# An antibody Fv against a Bacillaceae PRC-barrel protein

## The starting design

The starting design was an antibody Fv, a pair of heavy and light variable domains, modelled against a PRC-barrel domain-containing protein from Bacillaceae.

Target sequence: MMISELQMKEIISVETGQRLGHLSDLEVDVERGRILALIVSAKGKMMGLFGKEEEIVIPWETIVTIGEDVILVKNVTKPVVYPEQKVE

Starting design: VH: EVQLVQSGAEVKKPGASVKVSCKASGYTFTDYNMHWVRQAPGQGLEWIGYIMTDVGYKTYRRKFQGRVTMTADTSTSTVYMELSSLRSEDTAVYYCARTELYPDSVQGLDYWGQGTLVTVSS VL: DVQVTQSPSSLSASVGDRVTITCRSSQSLLDVFGKNLLSWYLHKPGKAPQLLIYEASNRASGVPDRFSGSGSGTDFTLTISSLQPEDFATYYCQQLLSVPSTFGQGTKVEIK

Predicted structure:
Amino acid sequence: MMISELQMKEIISVETGQRLGHLSDLEVDVERGRILALIVSAKGKMMGLFGKEEEIVIPWETIVTIGEDVILVKNVTKPVVYPEQKVE
Amino acid sequence: EVQLVQSGAEVKKPGASVKVSCKASGYTFTDYNMHWVRQAPGQGLEWIGYIMTDVGYKTYRRKFQGRVTMTADTSTSTVYMELSSLRSEDTAVYYCARTELYPDSVQGLDYWGQGTLVTVSS
Amino acid sequence: DVQVTQSPSSLSASVGDRVTITCRSSQSLLDVFGKNLLSWYLHKPGKAPQLLIYEASNRASGVPDRFSGSGSGTDFTLTISSLQPEDFATYYCQQLLSVPSTFGQGTKVEIK
Repeated sequence: MMISELQMKEIISVETGQRLGHLSDLEVDVERGRILALIVSAKGKMMGLFGKEEEIVIPWETIVTIGEDVILVKNVTKPVVYPEQKVE
Repeated sequence: EVQLVQSGAEVKKPGASVKVSCKASGYTFTDYNMHWVRQAPGQGLEWIGYIMTDVGYKTYRRKFQGRVTMTADTSTSTVYMELSSLRSEDTAVYYCARTELYPDSVQGLDYWGQGTLVTVSS
Repeated sequence: DVQVTQSPSSLSASVGDRVTITCRSSQSLLDVFGKNLLSWYLHKPGKAPQLLIYEASNRASGVPDRFSGSGSGTDFTLTISSLQPEDFATYYCQQLLSVPSTFGQGTKVEIK
């Protein structure tokens, strides 16, 4: 399965039934060759073209099913707030 | 206009099964999940489970697992709930109700069916 | 499982009174978007329940502005600012954050 195929799928929480959005990035462990998490831009149905993107981190182990049109997940956590890093 | 129309009242004997239908109209059926909620005489509202109408994923309250099956037919915009091995305690009014699942939309059971009385008696 | 508990179980009030009903959750109801997934319903005998408030504080379409919801996290309140004769009913809160979804036990409001 190609990453581009994953990007076309809608990610849905089975606990809330909420449509969380589409894959925007992957968190990868390059040393071990593993995907750690799916990163999702969480935009509402009506706000898809406007507003600030909020990102949701979906750990790989929380995926219930990768289907044809959807990825079902559970135990979705809030994004970790990252302090702005200094550029030196 | 949004409508959820349920099948008519049913009388069943203990051990039988009942299948209640909920036909949706006036909205895009696959944009909403369908919940089932019941109220036994003298009791409050009890959530049974829901079905994702677009993909068919289902989840049920544990006490109903093994006895309840929910299905959706997108060609007729209809959800079904089947409850098997009926007991007298299953006598209740059964409701279907929808919820929109996009985060910027209504996050509640905004439209309900009229209810279906299921009576389980010997 | 997440439990929600209503208080009081019943009350009597006169037309024009301010009525307050509370709902307490065993866990925070904040979702990943920062929304409180708590809804309020009105239920009259022989009729389907009616959504009044969603996401703790948003009035559903067609609901009169005398109904308001407040609270965050675990503590929530439904307020009817001036009780009308048509408001006698049983009121339920519901959490939609986690499976199984759960309802409060109900609060019966009777008009004197």

Residues are numbered sequentially along each chain, not by an antibody numbering scheme. All structures and binding outcomes here came from prediction, and none was measured.

The heavy chain sat against the target's strands and the loop running from V14 to L20. In CDR-H2, heavy M52, V55 and Y57 covered a hydrophobic patch made of target I12, V14, V70 and L72. Heavy Y50 hydrogen-bonded to the backbone of target V14, and heavy D54 formed a salt bridge with target R19. In CDR-H3, heavy L101 paired its backbone with that of target R19, heavy Y102 lay against target R19 and K45, and heavy D104 reached target G44 to M46.

On the light chain, CDR-L1 placed V32 against target V76, T77 and K78, and F33 against target Q18, L20, A42 and I56. Light D31 hydrogen-bonded to target Q18, while light L37 and V99 touched target T16 and E15, respectively.

Each mutant was built on the best design so far, called the parent, and compared with it.

## Heavy V106Y

Computed binding went up with heavy V106Y. Neither the valine nor the tyrosine at this CDR-H3 position held a lasting contact with the target, so the contacts did not explain the gain. The larger ring may have helped to support the loop. The mutation was carried forward.

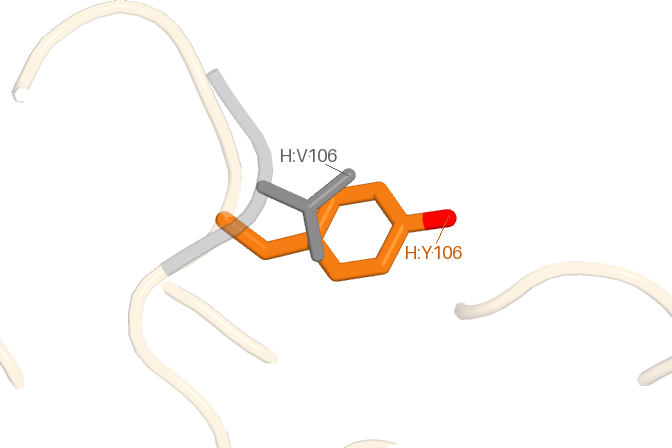
Heavy V106Y, with the old side chain in gray and the new one in orange; target residues, blue in close-ups, were too distant to draw here. In every panel, a dashed line is a polar contact in that particular model; some don't hold up in repeat predictions, and the text doesn't count them.

## Heavy D54Y

Heavy D54Y left predicted affinity about where it was. The aspartate in CDR-H2 had formed a salt bridge with target R19, whereas the tyrosine leaned on target V70 in the hydrophobic patch. The new nonpolar contact may have offset the lost charge pair, or the salt bridge may have contributed little. The parent kept D54.

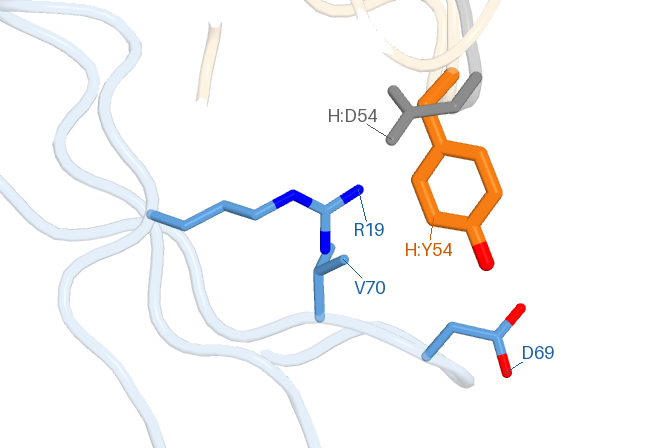
Heavy D54Y beside target R19, D69 and V70.

## Heavy E100D

Predicted affinity was higher with heavy E100D. This CDR-H3 mutation kept the negative charge and shortened the side chain by one methylene. Neither residue engaged the target consistently, so the benefit was presumably indirect, perhaps through the shape of the loop. The mutant, carrying heavy Y106 and D100, became the parent.

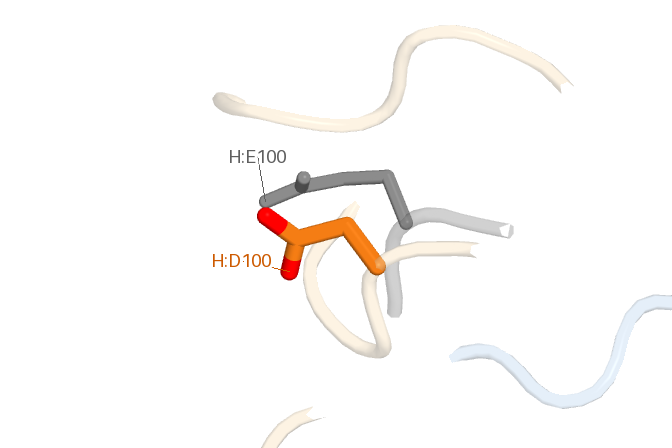
Heavy E100D, with no target residue near enough to be drawn.

## Heavy P103I and Y106K

Together, heavy P103I and Y106K brought computed binding down. In the current parent, both P103 and Y106 rested against target Q18. The isoleucine kept that contact and also reached target A42, K43, G44 and M47, while the lysine found no stable partner. Heavy Y102 and D104 picked up contacts around target G44 and K45, and heavy V55 lost target V70.

A wider CDR-H3 footprint thus did not ensure higher predicted affinity. This mutant alone could not apportion the loss between its mutations, and neither was kept.

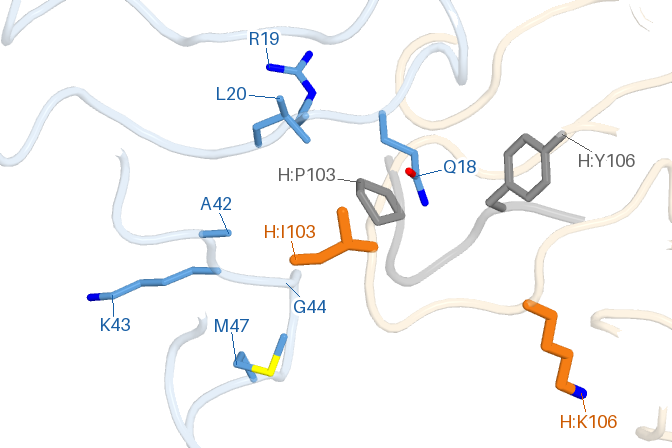
Heavy P103I and Y106K with target Q18 to L20, A42 to G44, and M47.

## Heavy P103D and light V99Y

Computed binding fell steeply when heavy P103D was paired with light V99Y. Heavy P103 had touched target Q18, and light V99, in CDR-L3, had lain against target E15 and hydrogen-bonded to it through its own backbone. The mutant could not be placed reliably on the target, so its contacts were unknown. Swapping a rigid proline for a charged residue might have disturbed CDR-H3, or the tyrosine might have crowded target E15. The parent was unchanged.

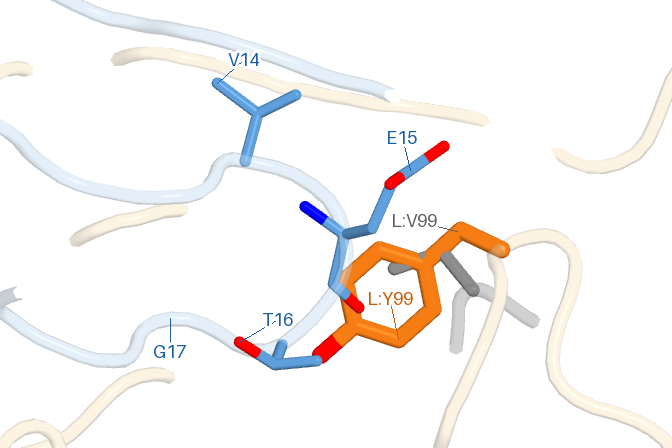
Light V99Y near target V14, E15, T16 and G17.

## Light V99A

With light V99A, computed binding held roughly steady. Alanine gave up the valine's packing against target E15 but preserved the backbone hydrogen bond to it. A main-chain bond needs no particular side chain, and the result suggested that the valine's extra methyl groups added little. V99 stayed in the parent.

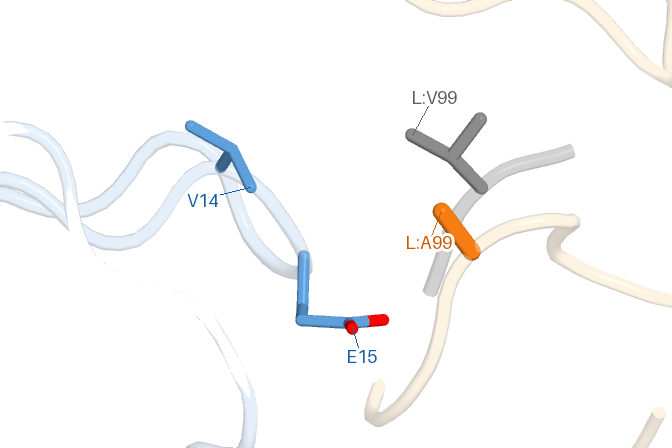
Light V99A next to target V14 and E15.

## Light V32L

Light V32L lowered predicted affinity. In the parent, this CDR-L1 valine nestled among target I56, V76, T77 and P79. Leucine still met I56 and V76, but touched K78 in place of T77 and P79. Because both side chains are hydrophobic, the loss pointed to shape: the longer leucine probably fitted less well than the compact, beta-branched valine. The mutation was dropped.

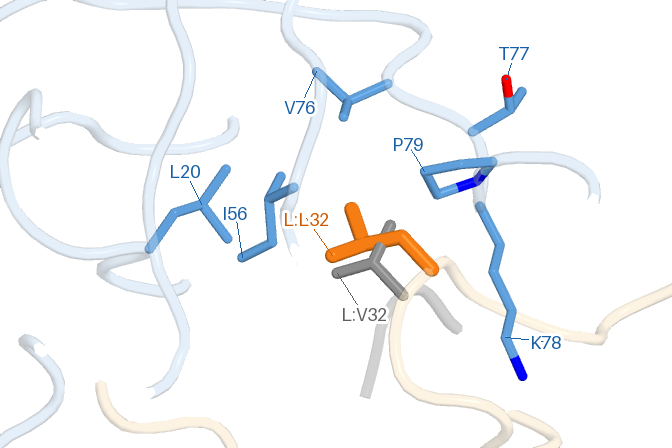
Light V32L among target L20, I56 and V76 to P79.

## Heavy P103I

On its own, heavy P103I sent computed binding down. The proline had contacted target Q18, and the isoleucine added target A42 and K43. Further contacts appeared between heavy D104 and target G44, heavy Y106 and the backbone of target T16, and light F33 and target A42.

These gains did not account for a loss. Proline restricts the backbone, so one plausible reading was that it held CDR-H3 in a useful shape. The mutant also showed that P103I was unfavorable even without Y106K. The parent retained P103.

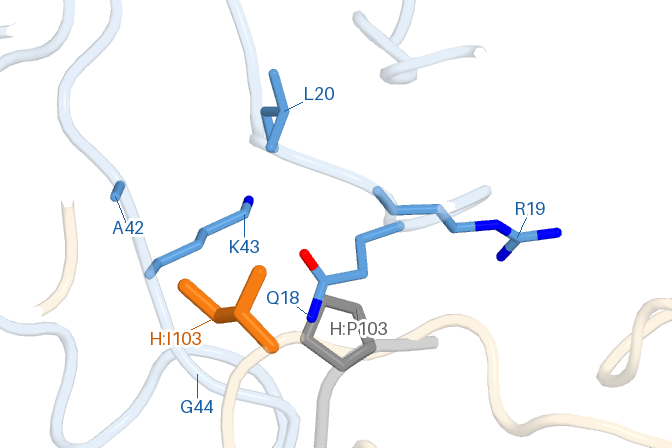
Heavy P103I with target Q18 to L20 and A42 to G44.

## Light L96I

Predicted affinity was lower for light L96I. Leucine and isoleucine alike only grazed target E15 and T16 from CDR-L3. Elsewhere, light F33 gained target A42, and heavy Y106 came away from target Q18. Moving the side chain's branch point may have shifted the packing between neighboring antibody loops, though the direct contacts offered no explanation. L96 was kept.

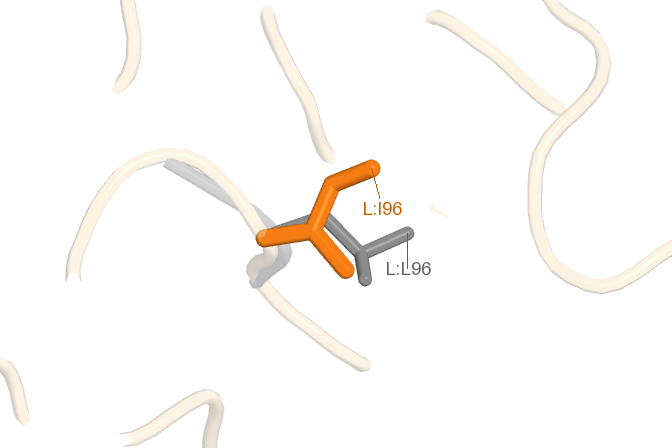
Light L96I, with no target residue close enough to appear.

## Light V32I and V99H

The combination of light V32I and V99H gave a much lower predicted affinity. The parent's V32 had sat against target I56, V76, T77 and P79, and its V99 against target E15. No dependable bound arrangement emerged for the mutant, leaving no new contacts to compare. Both mutants with a large ring at light 99 had now fared badly, but each carried another mutation, so the ring could not be singled out. Neither mutation went forward.

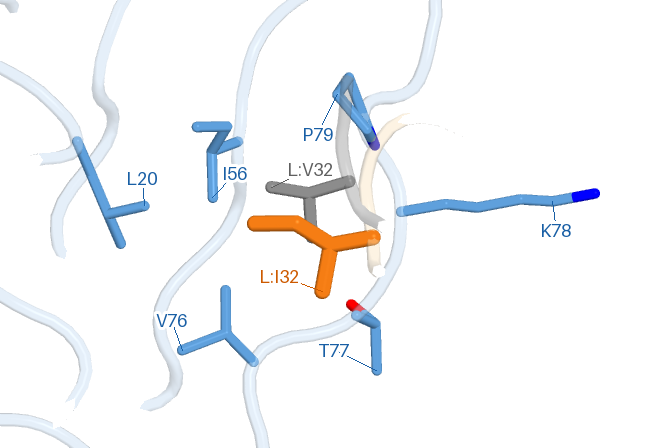
Light V32I with target L20, I56 and V76 to P79.

## Heavy Y50R and Y102F

Heavy Y50R with Y102F drove computed binding far down. Y50 had lain against target G17 and hydrogen-bonded to the backbones of target V14 and G17. The arginine bonded to the backbones of V14 and E15 and no longer touched G17. At heavy 102, phenylalanine rested on target R19 as tyrosine had. Heavy P103 lost target Q18, and light L37 gained target T16.

Glycine lets a flat ring approach the backbone closely, a fit that a flexible, charged arginine might not reproduce. That made Y50R a plausible cause, although the missing hydroxyl at heavy 102 could not be excluded. Both tyrosines stayed.

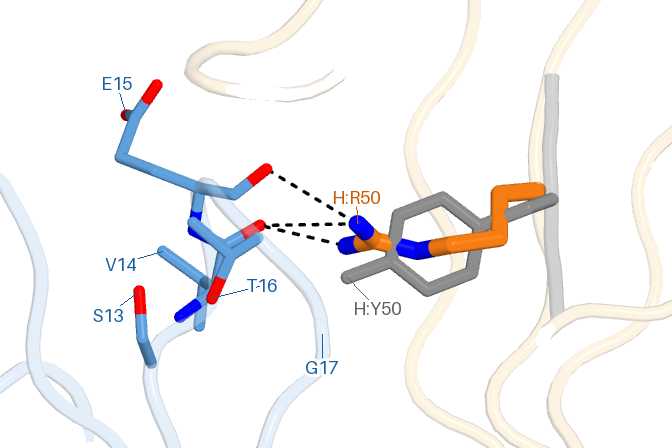
Heavy Y50R alongside target S13 to G17.

## Light V32S and F33M

Computed binding went down with light V32S and F33M. Of the valine's target partners, I56, V76, T77 and P79, serine kept only I56. The phenylalanine had pressed against target L20, M46 and I56, whereas methionine made no persistent contact. CDR-L1 thus lost much of its nonpolar packing, a likely reason for the decline, though the share of each mutation was unknown. The pair was discarded.

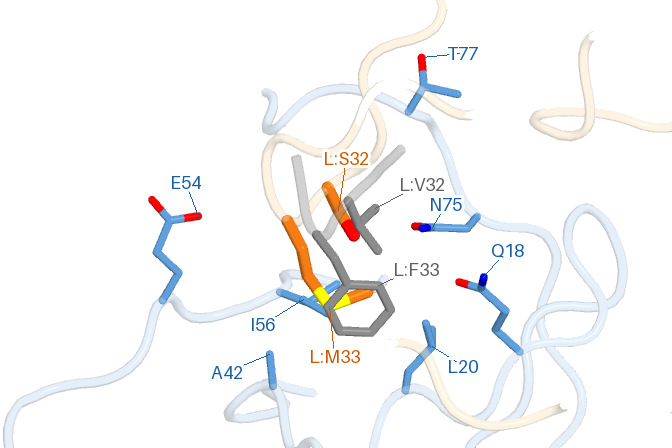
Light V32S and F33M with nearby target residues, including Q18, L20, A42, I56 and T77.

## Light V32T

Predicted affinity dropped sharply with light V32T. Threonine has nearly the shape of valine, and it kept target I56, V76 and P79 while exchanging T77 for K78. Its hydroxyl probably paid a price for leaving water to sit among nonpolar side chains. The contacts did not explain why this loss exceeded that of the serine-containing double mutant. Valine remained.

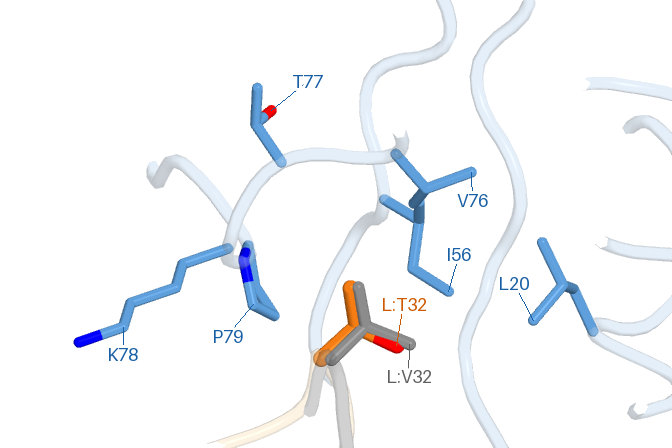
Light V32T facing target L20, I56 and V76 to P79.

## Heavy L101S and light G34F

Computed binding rose with heavy L101S and light G34F. The serine preserved the leucine's backbone pairing and packing with target R19 and added a hydrogen bond to that residue. In CDR-L1, the glycine had made no regular contact, but the phenylalanine lay against target P79. Target R19 also gained a hydrogen bond from the backbone of heavy T30 and contact with heavy P103, while light F33 reached target A42.

A small hydroxyl suits a polar arginine, and aromatic rings stack well on proline, so either mutation or both could have helped. Both were carried into the new parent.

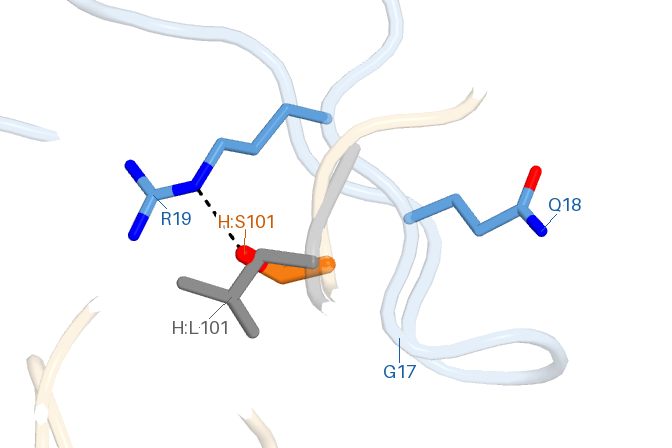
Heavy L101S beside target G17, Q18 and R19.

## Light V32E

Light V32E made predicted affinity far lower. The valine had contacted target I56, V76, T77 and K78, and glutamate held only V76. The disturbance spread: heavy M52 lost target L72, heavy P103 lost target Q18, and light V99 lost target E15. A carboxylate is costly to bury, and it may have displaced the Fv from this largely nonpolar site. The parent kept V32.

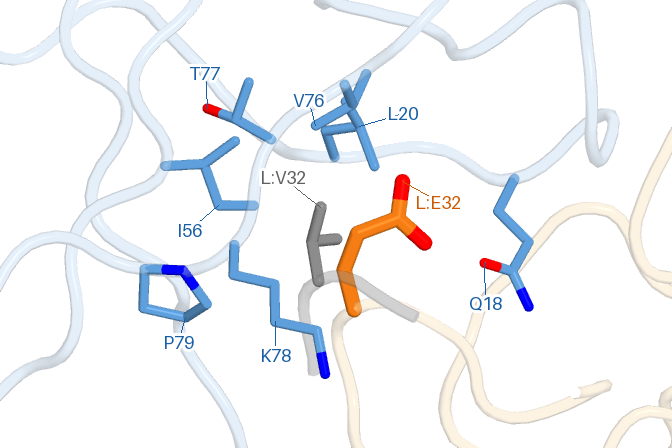
Light V32E with target Q18, L20, I56 and V76 to P79.

## Light F34Y

Computed binding was essentially unchanged by light F34Y. Tyrosine kept the phenylalanine's contact with target P79 and also touched target E54 and K78. The extra reach brought no evident benefit, suggesting that either ring served about equally. F34 was retained.

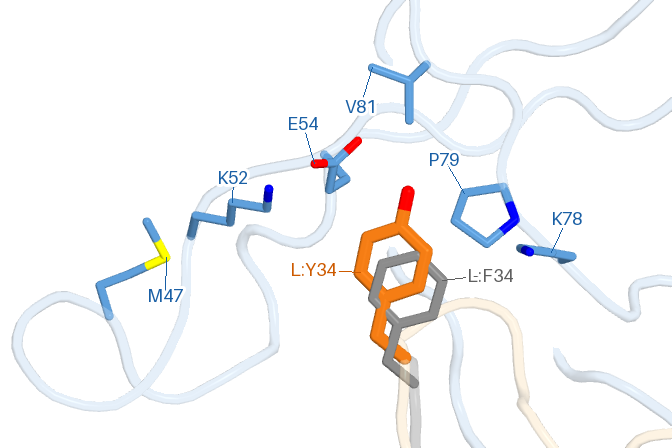
Light F34Y with surrounding target residues, including E54, K78 and P79.

## The final design

The best design carried heavy E100D, L101S and V106Y with light G34F. Its predicted affinity was far higher than that of the starting design, and its interface was modelled with confidence.

Final design: VH: EVQLVQSGAEVKKPGASVKVSCKASGYTFTDYNMHWVRQAPGQGLEWIGYIMTDVGYKTYRRKFQGRVTMTADTSTSTVYMELSSLRSEDTAVYYCARTDSYPDSYQGLDYWGQGTLVTVSS VL: DVQVTQSPSSLSASVGDRVTITCRSSQSLLDVFFKNLLSWYLHKPGKAPQLLIYEASNRASGVPDRFSGSGSGTDFTLTISSLQPEDFATYYCQQLLSVPSTFGQGTKVEIK

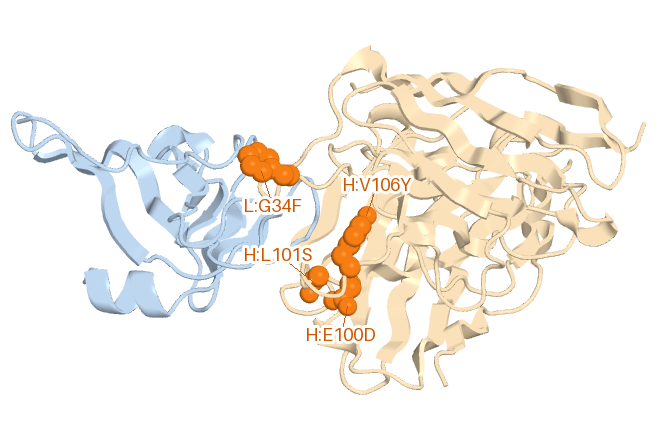
The whole final complex, with the target in pale blue, the binder in pale orange and the side chains that differ from the start as orange spheres.

## What the predictions favored

The favored design gripped target G17 to R19 with its heavy chain. Heavy Y50 and N33 hydrogen-bonded to the backbone of G17, heavy P103 and Y106 lay against Q18, and heavy T30, D54, S101, Y102 and P103 surrounded R19. The predictions preferred aspartate to glutamate at heavy 100, proline to isoleucine at heavy 103, and tyrosine to valine at heavy 106, possibly through loop shape. Serine at heavy 101 was favored jointly with an aromatic ring at light 34, over target P79.

Nonpolar contacts flanked this center. Heavy M52, V55 and Y57 covered target I12, V14, V70 and L72, while light V32 and F33 met the surface around target L20, I56 and V76. Light 32 called for a compact hydrophobic side chain, and every mutant that replaced its valine had lower predicted affinity. By contrast, heavy 54 tolerated tyrosine, and light 99 tolerated alanine.

The predictions argued against polarity, charge or extra length at light 32, and against isoleucine at light 96. With less certainty, since the evidence came from double mutants, they also disfavored arginine at heavy 50, methionine at light 33 and large rings at light 99.